Mutations in a nanobody designed against a bacterial TRCF domain-containing protein

The target is a bacterial TRCF domain-containing protein, possibly a single domain of it.

Target sequence: VQRDKSECLINLRVDAYIPETYIADGPGRIEAYKRIAAIQTPEDAADVLDELIDRYGDPPPSVSDLVNVSLARVQA

Starting nanobody, numbered sequentially along the chain: QVKLQESGGGLVQPGESLTLSCAVSVRLFPATTVGWYRQAPGKQREMVASIDYGGSTEYLDSVKGRFTVSRDNTKNTVKLQMNSLKPEDTAIYYCNAEIIRRRERYNYWGQGTQVTVSS

Folding the sequences together gives this model.
């Protein structure tokens, strides 16, 4: 039975991204994308969100959507 | 902000069924475990059924086989199917969501819904 996590991500997400207004630093955005992609559990998602808040402040909806999409991919 | 809203309670006769529903509204941090608890007058609140994000369930022994908890993460709802109800099941039923932040666990509660099984 197919639950294609890659297909889910593609279908969801022109609005799930890290804007330069949240993380201006290119290397910083890349690192954040890597950390979000590595999420495996709700605990991981919480850790990533806590770190983002500590470093950059409350994330905009596009970032929280990206975290939720990554978590849904793994848990589906 | 986390909000929990229970629905589906009511008055029924022994042997009948009810379905309770909990709408879990979370903004940022996902709920790890959602549970149903009940409290009868003069008694302590007790866990009835729980379900984690991955779908693993746990039940109070006295309700096993009669109650089923299920979870829809896309709709952020958790349901408790209650079959073969007995007067002993009469209580206020509460939904609880566990959220992790900064590696600590926080529990949020709904207002409760009354279930009454007539004697």

All structures and effects on binding here are a model's predictions, presumably reasonable guesses, and none has been measured.

Pro30→Ala, in the binder's CDR1, seems to enhance predicted affinity over the starting design. That design has no reliable pose, whereas the mutant docks with Ala30 against the target's Asn68 and Leu71 and a backbone hydrogen bond to Asn68. Proline restricts the backbone and lacks an amide hydrogen, so a small, less constrained residue may help the loop settle. This mutant becomes the baseline.

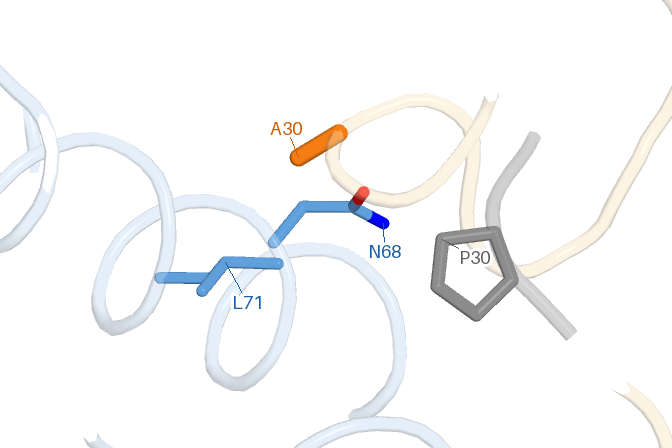
Pro30→Ala near the target's Asn68 and Leu71, with the old binder laid onto the new pose, the old side chain gray, the new one orange and target residues blue. Each close-up shows one of several predicted models, with close polar atoms joined by dashes; the text goes by what most predictions agree on, which may be fewer bonds.

Predicted binding rises with Arg27→Leu, also in CDR1. The arginine lies along the target's Leu49, Ile53 and Pro59 and forms a salt bridge with Asp58. Leucine keeps only the Leu49 contact and the backbone hydrogen bond to Asn68. Lost contacts do not explain a gain, but a compact hydrophobic side chain may suit Leu49 better than a long, flexible, charged one. Leu27 is carried forward.

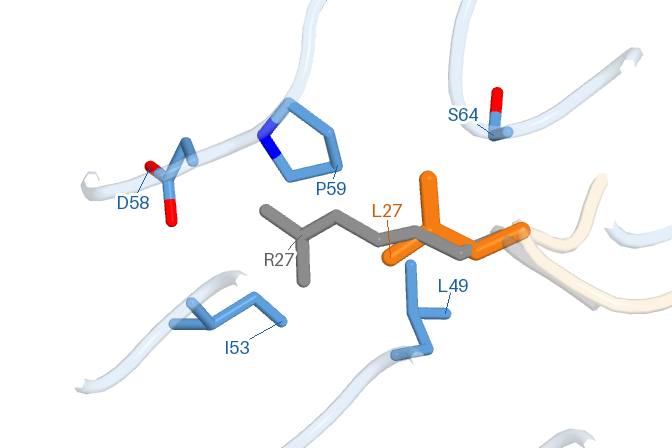
Arg27→Leu beside the target's Leu49, Ile53, Asp58 and Pro59.

If the binder undergoes Ala31→Glu/Arg103→Ile, the complex is expected to form far less readily. In the baseline, Ala31 in CDR1 rests on the target's Pro42, and Arg103 in CDR3 pairs with its Asp47. The mutant cannot be placed reliably. It brings a negative charge toward an acidic helix and removes a positive one, and either mutation could be responsible.

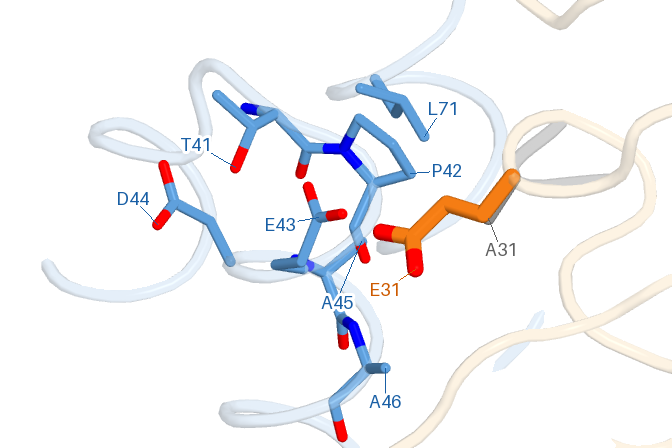
Ala31→Glu, with the mutant laid onto the earlier pose, near the target's Pro42, Glu43 and Asp44.

The predicted affinity of the Leu28→Phe mutant comes out far behind the baseline. Leu28 in CDR1 nestles among the target's Ala45, Ala46, Leu49, Val67 and Asn68, a mostly nonpolar patch spanning two helices. With phenylalanine, no dependable pose emerges. Both residues are hydrophobic, so the likely problem is the size and shape of the ring.

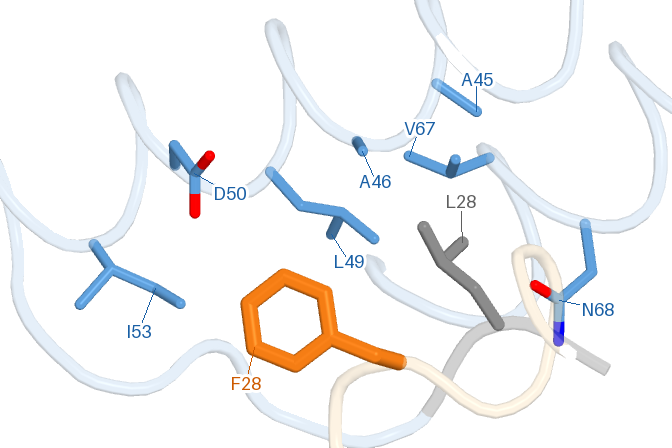
Leu28→Phe among the target's Ala45, Ala46, Leu49, Val67 and Asn68.

With Arg102→Pro in CDR3, computed affinity falls far below the baseline. Arg102 forms a salt bridge with the target's Asp54 and a backbone hydrogen bond to its Asp50, while the mutant's placement is uncertain. Proline removes the charge, cannot donate a backbone hydrogen bond and may distort the loop.

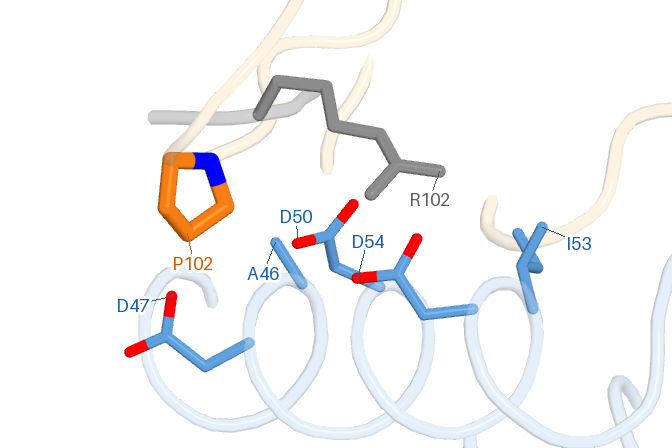
Arg102→Pro near the target's Asp50 and Asp54.

Against the baseline, Arg105→Ser is predicted to leave the nanobody a much poorer binder. Arg105 in CDR3 forms a salt bridge with the target's Glu43, and the short, neutral serine makes no lasting contact. The binder's Ile100 also loses touch with the target's Pro42, suggesting that the salt bridge helps hold the nearby loop in place.

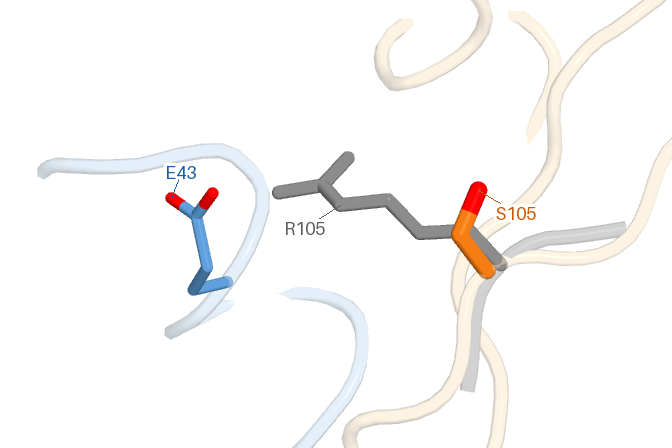
Arg105→Ser opposite the target's Glu43.

Gly54→Asp, in the binder's CDR2, seems to raise predicted affinity. Glycine only grazes the target's Gln75, whereas aspartate sits against it. A short polar side chain plausibly suits this polar neighbor, and replacing glycine may also steady the loop. The baseline now includes this aspartate.

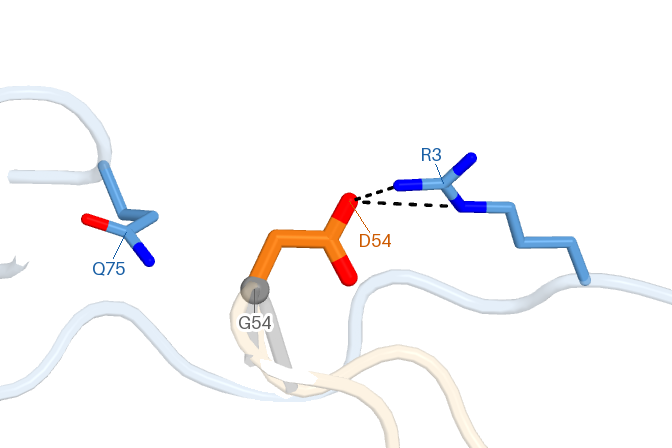
Gly54→Asp near the target's Arg3 and Gln75, with the old binder laid onto the new pose.

Modelled binding drops sharply given Asp54→Trp at the same binder position. Tryptophan keeps the contact with the target's Gln75, adds a backbone hydrogen bond to it and reaches Val74. However, the binder's neighboring Tyr53 loses its own contact with Gln75. The large ring may be displacing a more useful interaction than those it adds.

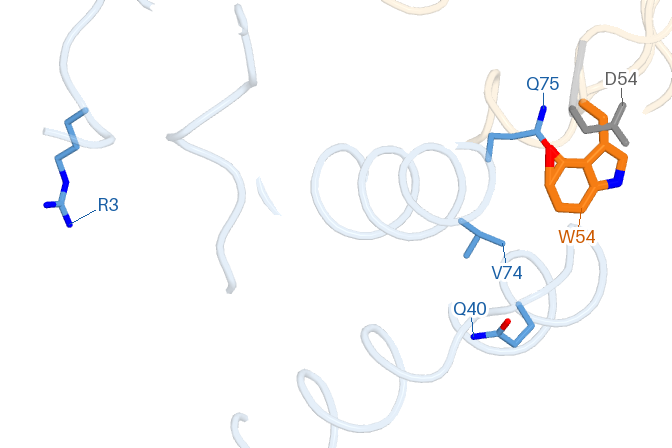
Asp54→Trp on the binder, near the target's Val74 and Gln75.

With Tyr53→Asp/Ser56→Tyr in CDR2, the complex is predicted to form much less readily. The baseline's Tyr53 lies against the target's Pro42, Leu71 and Gln75, while Ser56 has no consistent partner. The mutant yields no trustworthy pose. Trading an aromatic ring for a charge on this partly nonpolar surface is the likelier cause, although the two mutations are not separated.

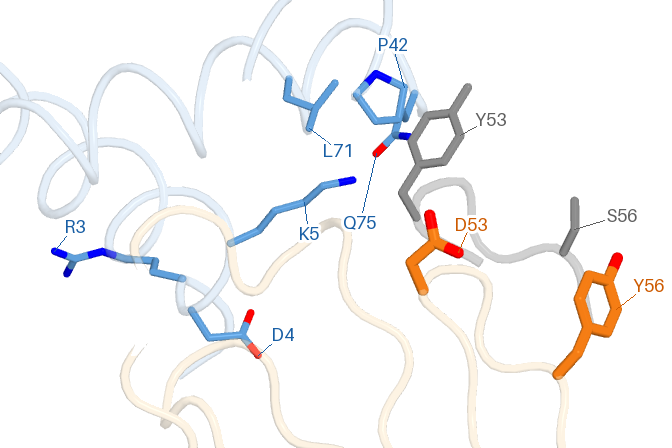
Tyr53→Asp/Ser56→Tyr, with the target's Pro42, Leu71 and Gln75 among the residues drawn.

The Leu27→Asn/Ala31→Ile mutant comes out well behind the baseline in predicted affinity, by a large margin. Before the change, Leu27 touches the target's Leu49 and hydrogen-bonds through its backbone to Asn68, and Ala31 meets Pro42. Afterward, the binder has no settled position. Asparagine may be too polar for Leu49, isoleucine may be too bulky beside Pro42, or both.

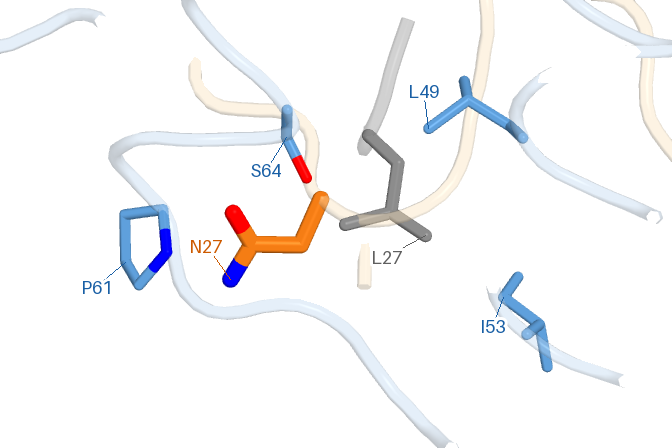
Leu27→Asn near the target's Leu49, Ile53, Pro61 and Ser64.

Arg102→Gln gives the binder a lower computed affinity than the baseline. Glutamine keeps the backbone hydrogen bond to the target's Asp50 but loses the salt bridge with its Asp54. The decline is clear, though smaller than with proline, which suggests that both the charge and the backbone contribute at this position.

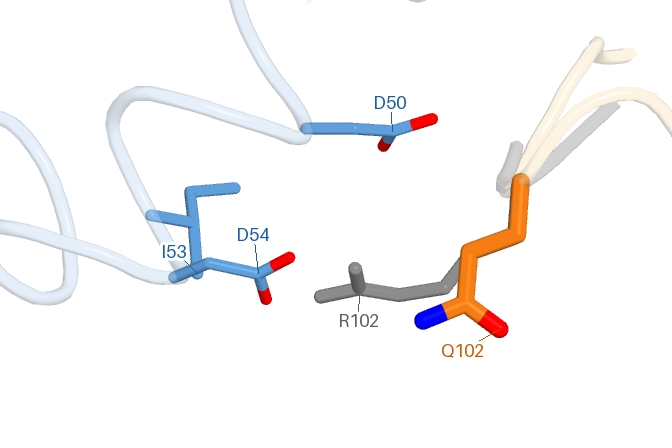
Arg102→Gln beside the target's Asp50, Ile53 and Asp54.

Compared with the baseline, Leu28→Trp/Ala31→Tyr is predicted to make a far poorer binder. Leu28 fits against the target's Ala45, Ala46, Leu49 and Val67, and Ala31 against Pro42. With large aromatic rings at both positions, no convincing pose remains. Crowding would agree with the result for phenylalanine at 28, but the share due to Tyr31 is unknown.

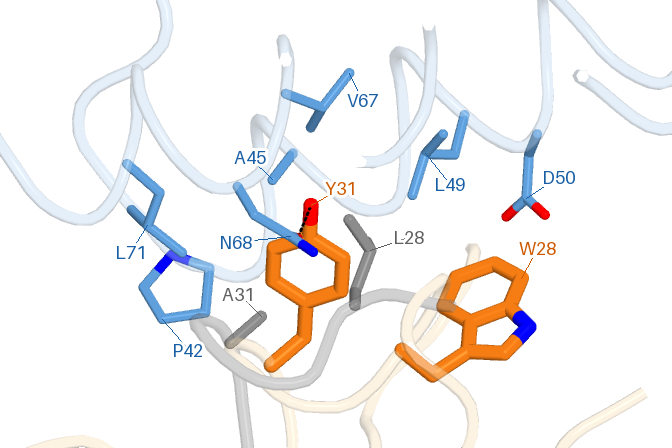
Leu28→Trp/Ala31→Tyr near the target's Pro42, Ala45, Leu49 and Val67.

Ala30→His seems to diminish predicted affinity greatly. Histidine retains alanine's contacts with the target's Asn68 and Leu71, including the backbone hydrogen bond, and adds contact with Ala72 and a backbone hydrogen bond to Gln75. These contacts do not account for the decline. Perhaps the larger, polar ring is costly to fit where CDR1 runs close to the helix.

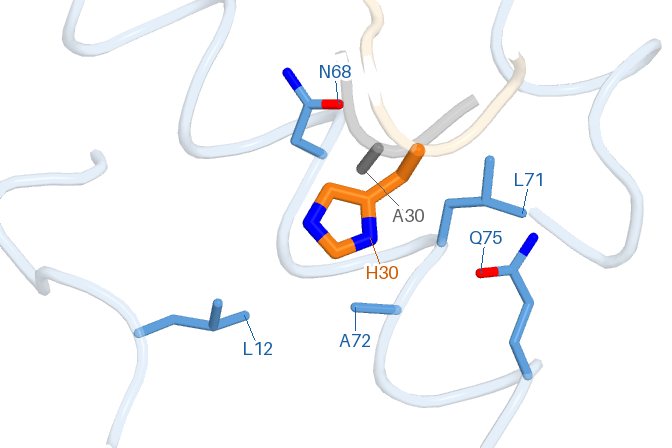
Ala30→His beside the target's Asn68, Leu71, Ala72 and Gln75.

Predicted binding drops steeply with Ile100→Thr in CDR3. Isoleucine covers the target's Pro42, Glu43 and Ala46, while the smaller, more polar threonine only brushes Ala46. The binder's Arg102 gains a salt bridge with the target's Asp50, but Arg103 and Arg105 lose theirs with Asp47 and Glu43. Ile100 therefore appears to be a hydrophobic anchor that positions the charged loop.

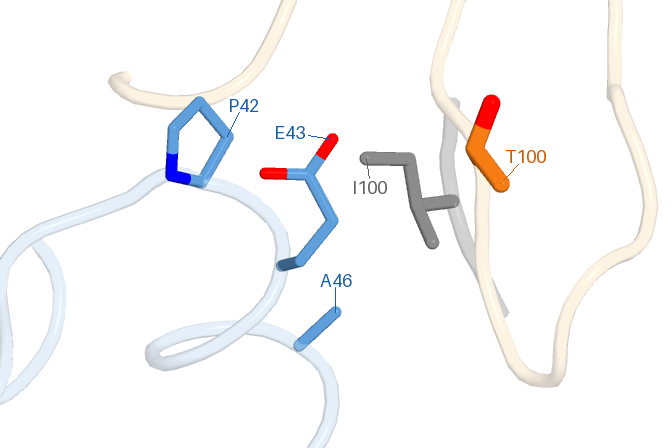
Ile100→Thr against the target's Pro42, Glu43 and Ala46.

If the binder undergoes Thr33→Asp/Asp52→Phe, in CDR1 and CDR2 respectively, the complex is expected to form more readily. Neither position holds a persistent contact with the target before or after, so the contacts offer no explanation. An indirect effect on loop shape is possible, and neither mutation can be credited alone. Both enter the baseline.

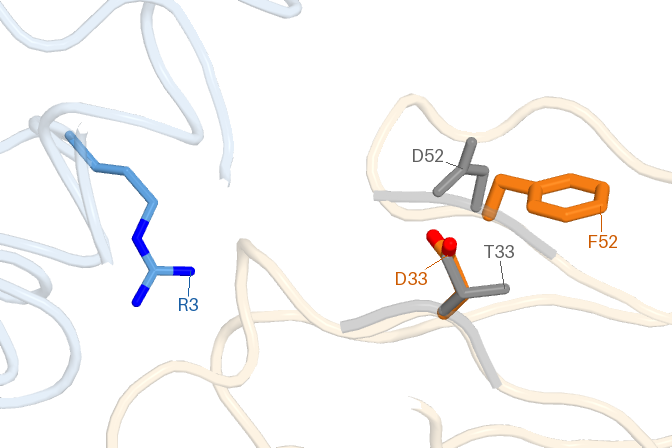
Thr33→Asp/Asp52→Phe, shown with the target's Arg3.

The predicted affinity of the Arg103→His mutant comes out about even with the baseline. The salt bridge with the target's Asp47 gives way to a glancing contact, and the binder's Ile100 loses contact with Pro42. That bridge thus looks dispensable in this background. It also hints that Glu31 hurt the earlier Ala31→Glu/Arg103→Ile mutant, although isoleucine need not behave like histidine. The baseline keeps Arg103.

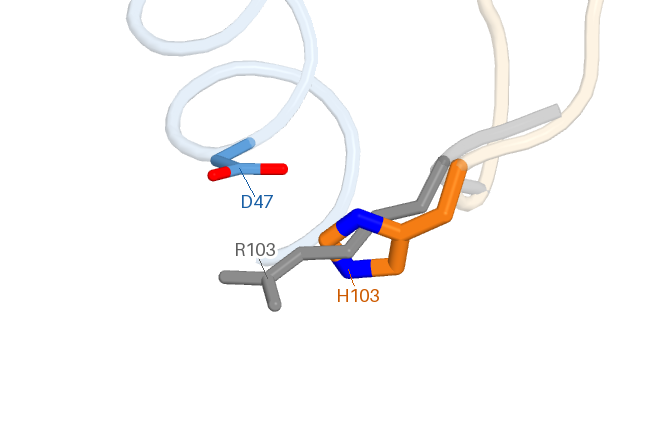
Arg103→His opposite the target's Asp47.

The best design overall carries Arg27→Leu/Pro30→Ala/Thr33→Asp/Asp52→Phe/Gly54→Asp. It is predicted to bind far better than the starting nanobody, and its interface is modelled with confidence.

Final sequence: QVKLQESGGGLVQPGESLTLSCAVSVLLFAATDVGWYRQAPGKQREMVASIFYDGSTEYLDSVKGRFTVSRDNTKNTVKLQMNSLKPEDTAIYYCNAEIIRRRERYNYWGQGTQVTVSS

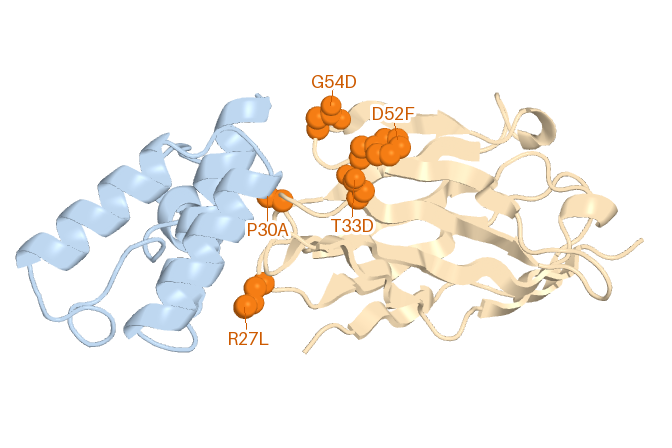
The whole final complex, with the target pale blue, the binder pale orange and the side chains that differ from the start as orange spheres.

On this target, the predictions favor compact hydrophobic side chains in CDR1. Leu28 sits on the target's Ala45, Ala46, Leu49 and Val67, with Leu27 also on Leu49, while the backbone at binder positions 27, 29 and 30 hydrogen-bonds to Asn68. Alanine is preferred to proline or histidine at 30. Alanine is also the safest choice at 31, although its replacements all come paired with other mutations.

In CDR3, the predictions favor a hydrophobic Ile100 on the target's Pro42, Glu43 and Ala46, followed by positive charges facing the acidic helix. Arg102 pairs with the target's Asp54 and Arg105 with Glu43, and both are costly to replace. Arg101 pairs with Asp50 but is untested, and Arg103, opposite Asp47, tolerates histidine. In CDR2, they favor keeping Tyr53 against the target's Pro42 and Gln75, with a short aspartate at binder position 54. Asp33 and Phe52 are supported only as a pair.

The changes to avoid are aromatic bulk at binder positions 28, 30 and 54, proline at 30 or 102, a smaller polar residue at 100, and loss of the charge at 102 or 105. Extra contacts alone are a poor guide, since His30 and Trp54 each touch more of the target and are predicted to bind far worse.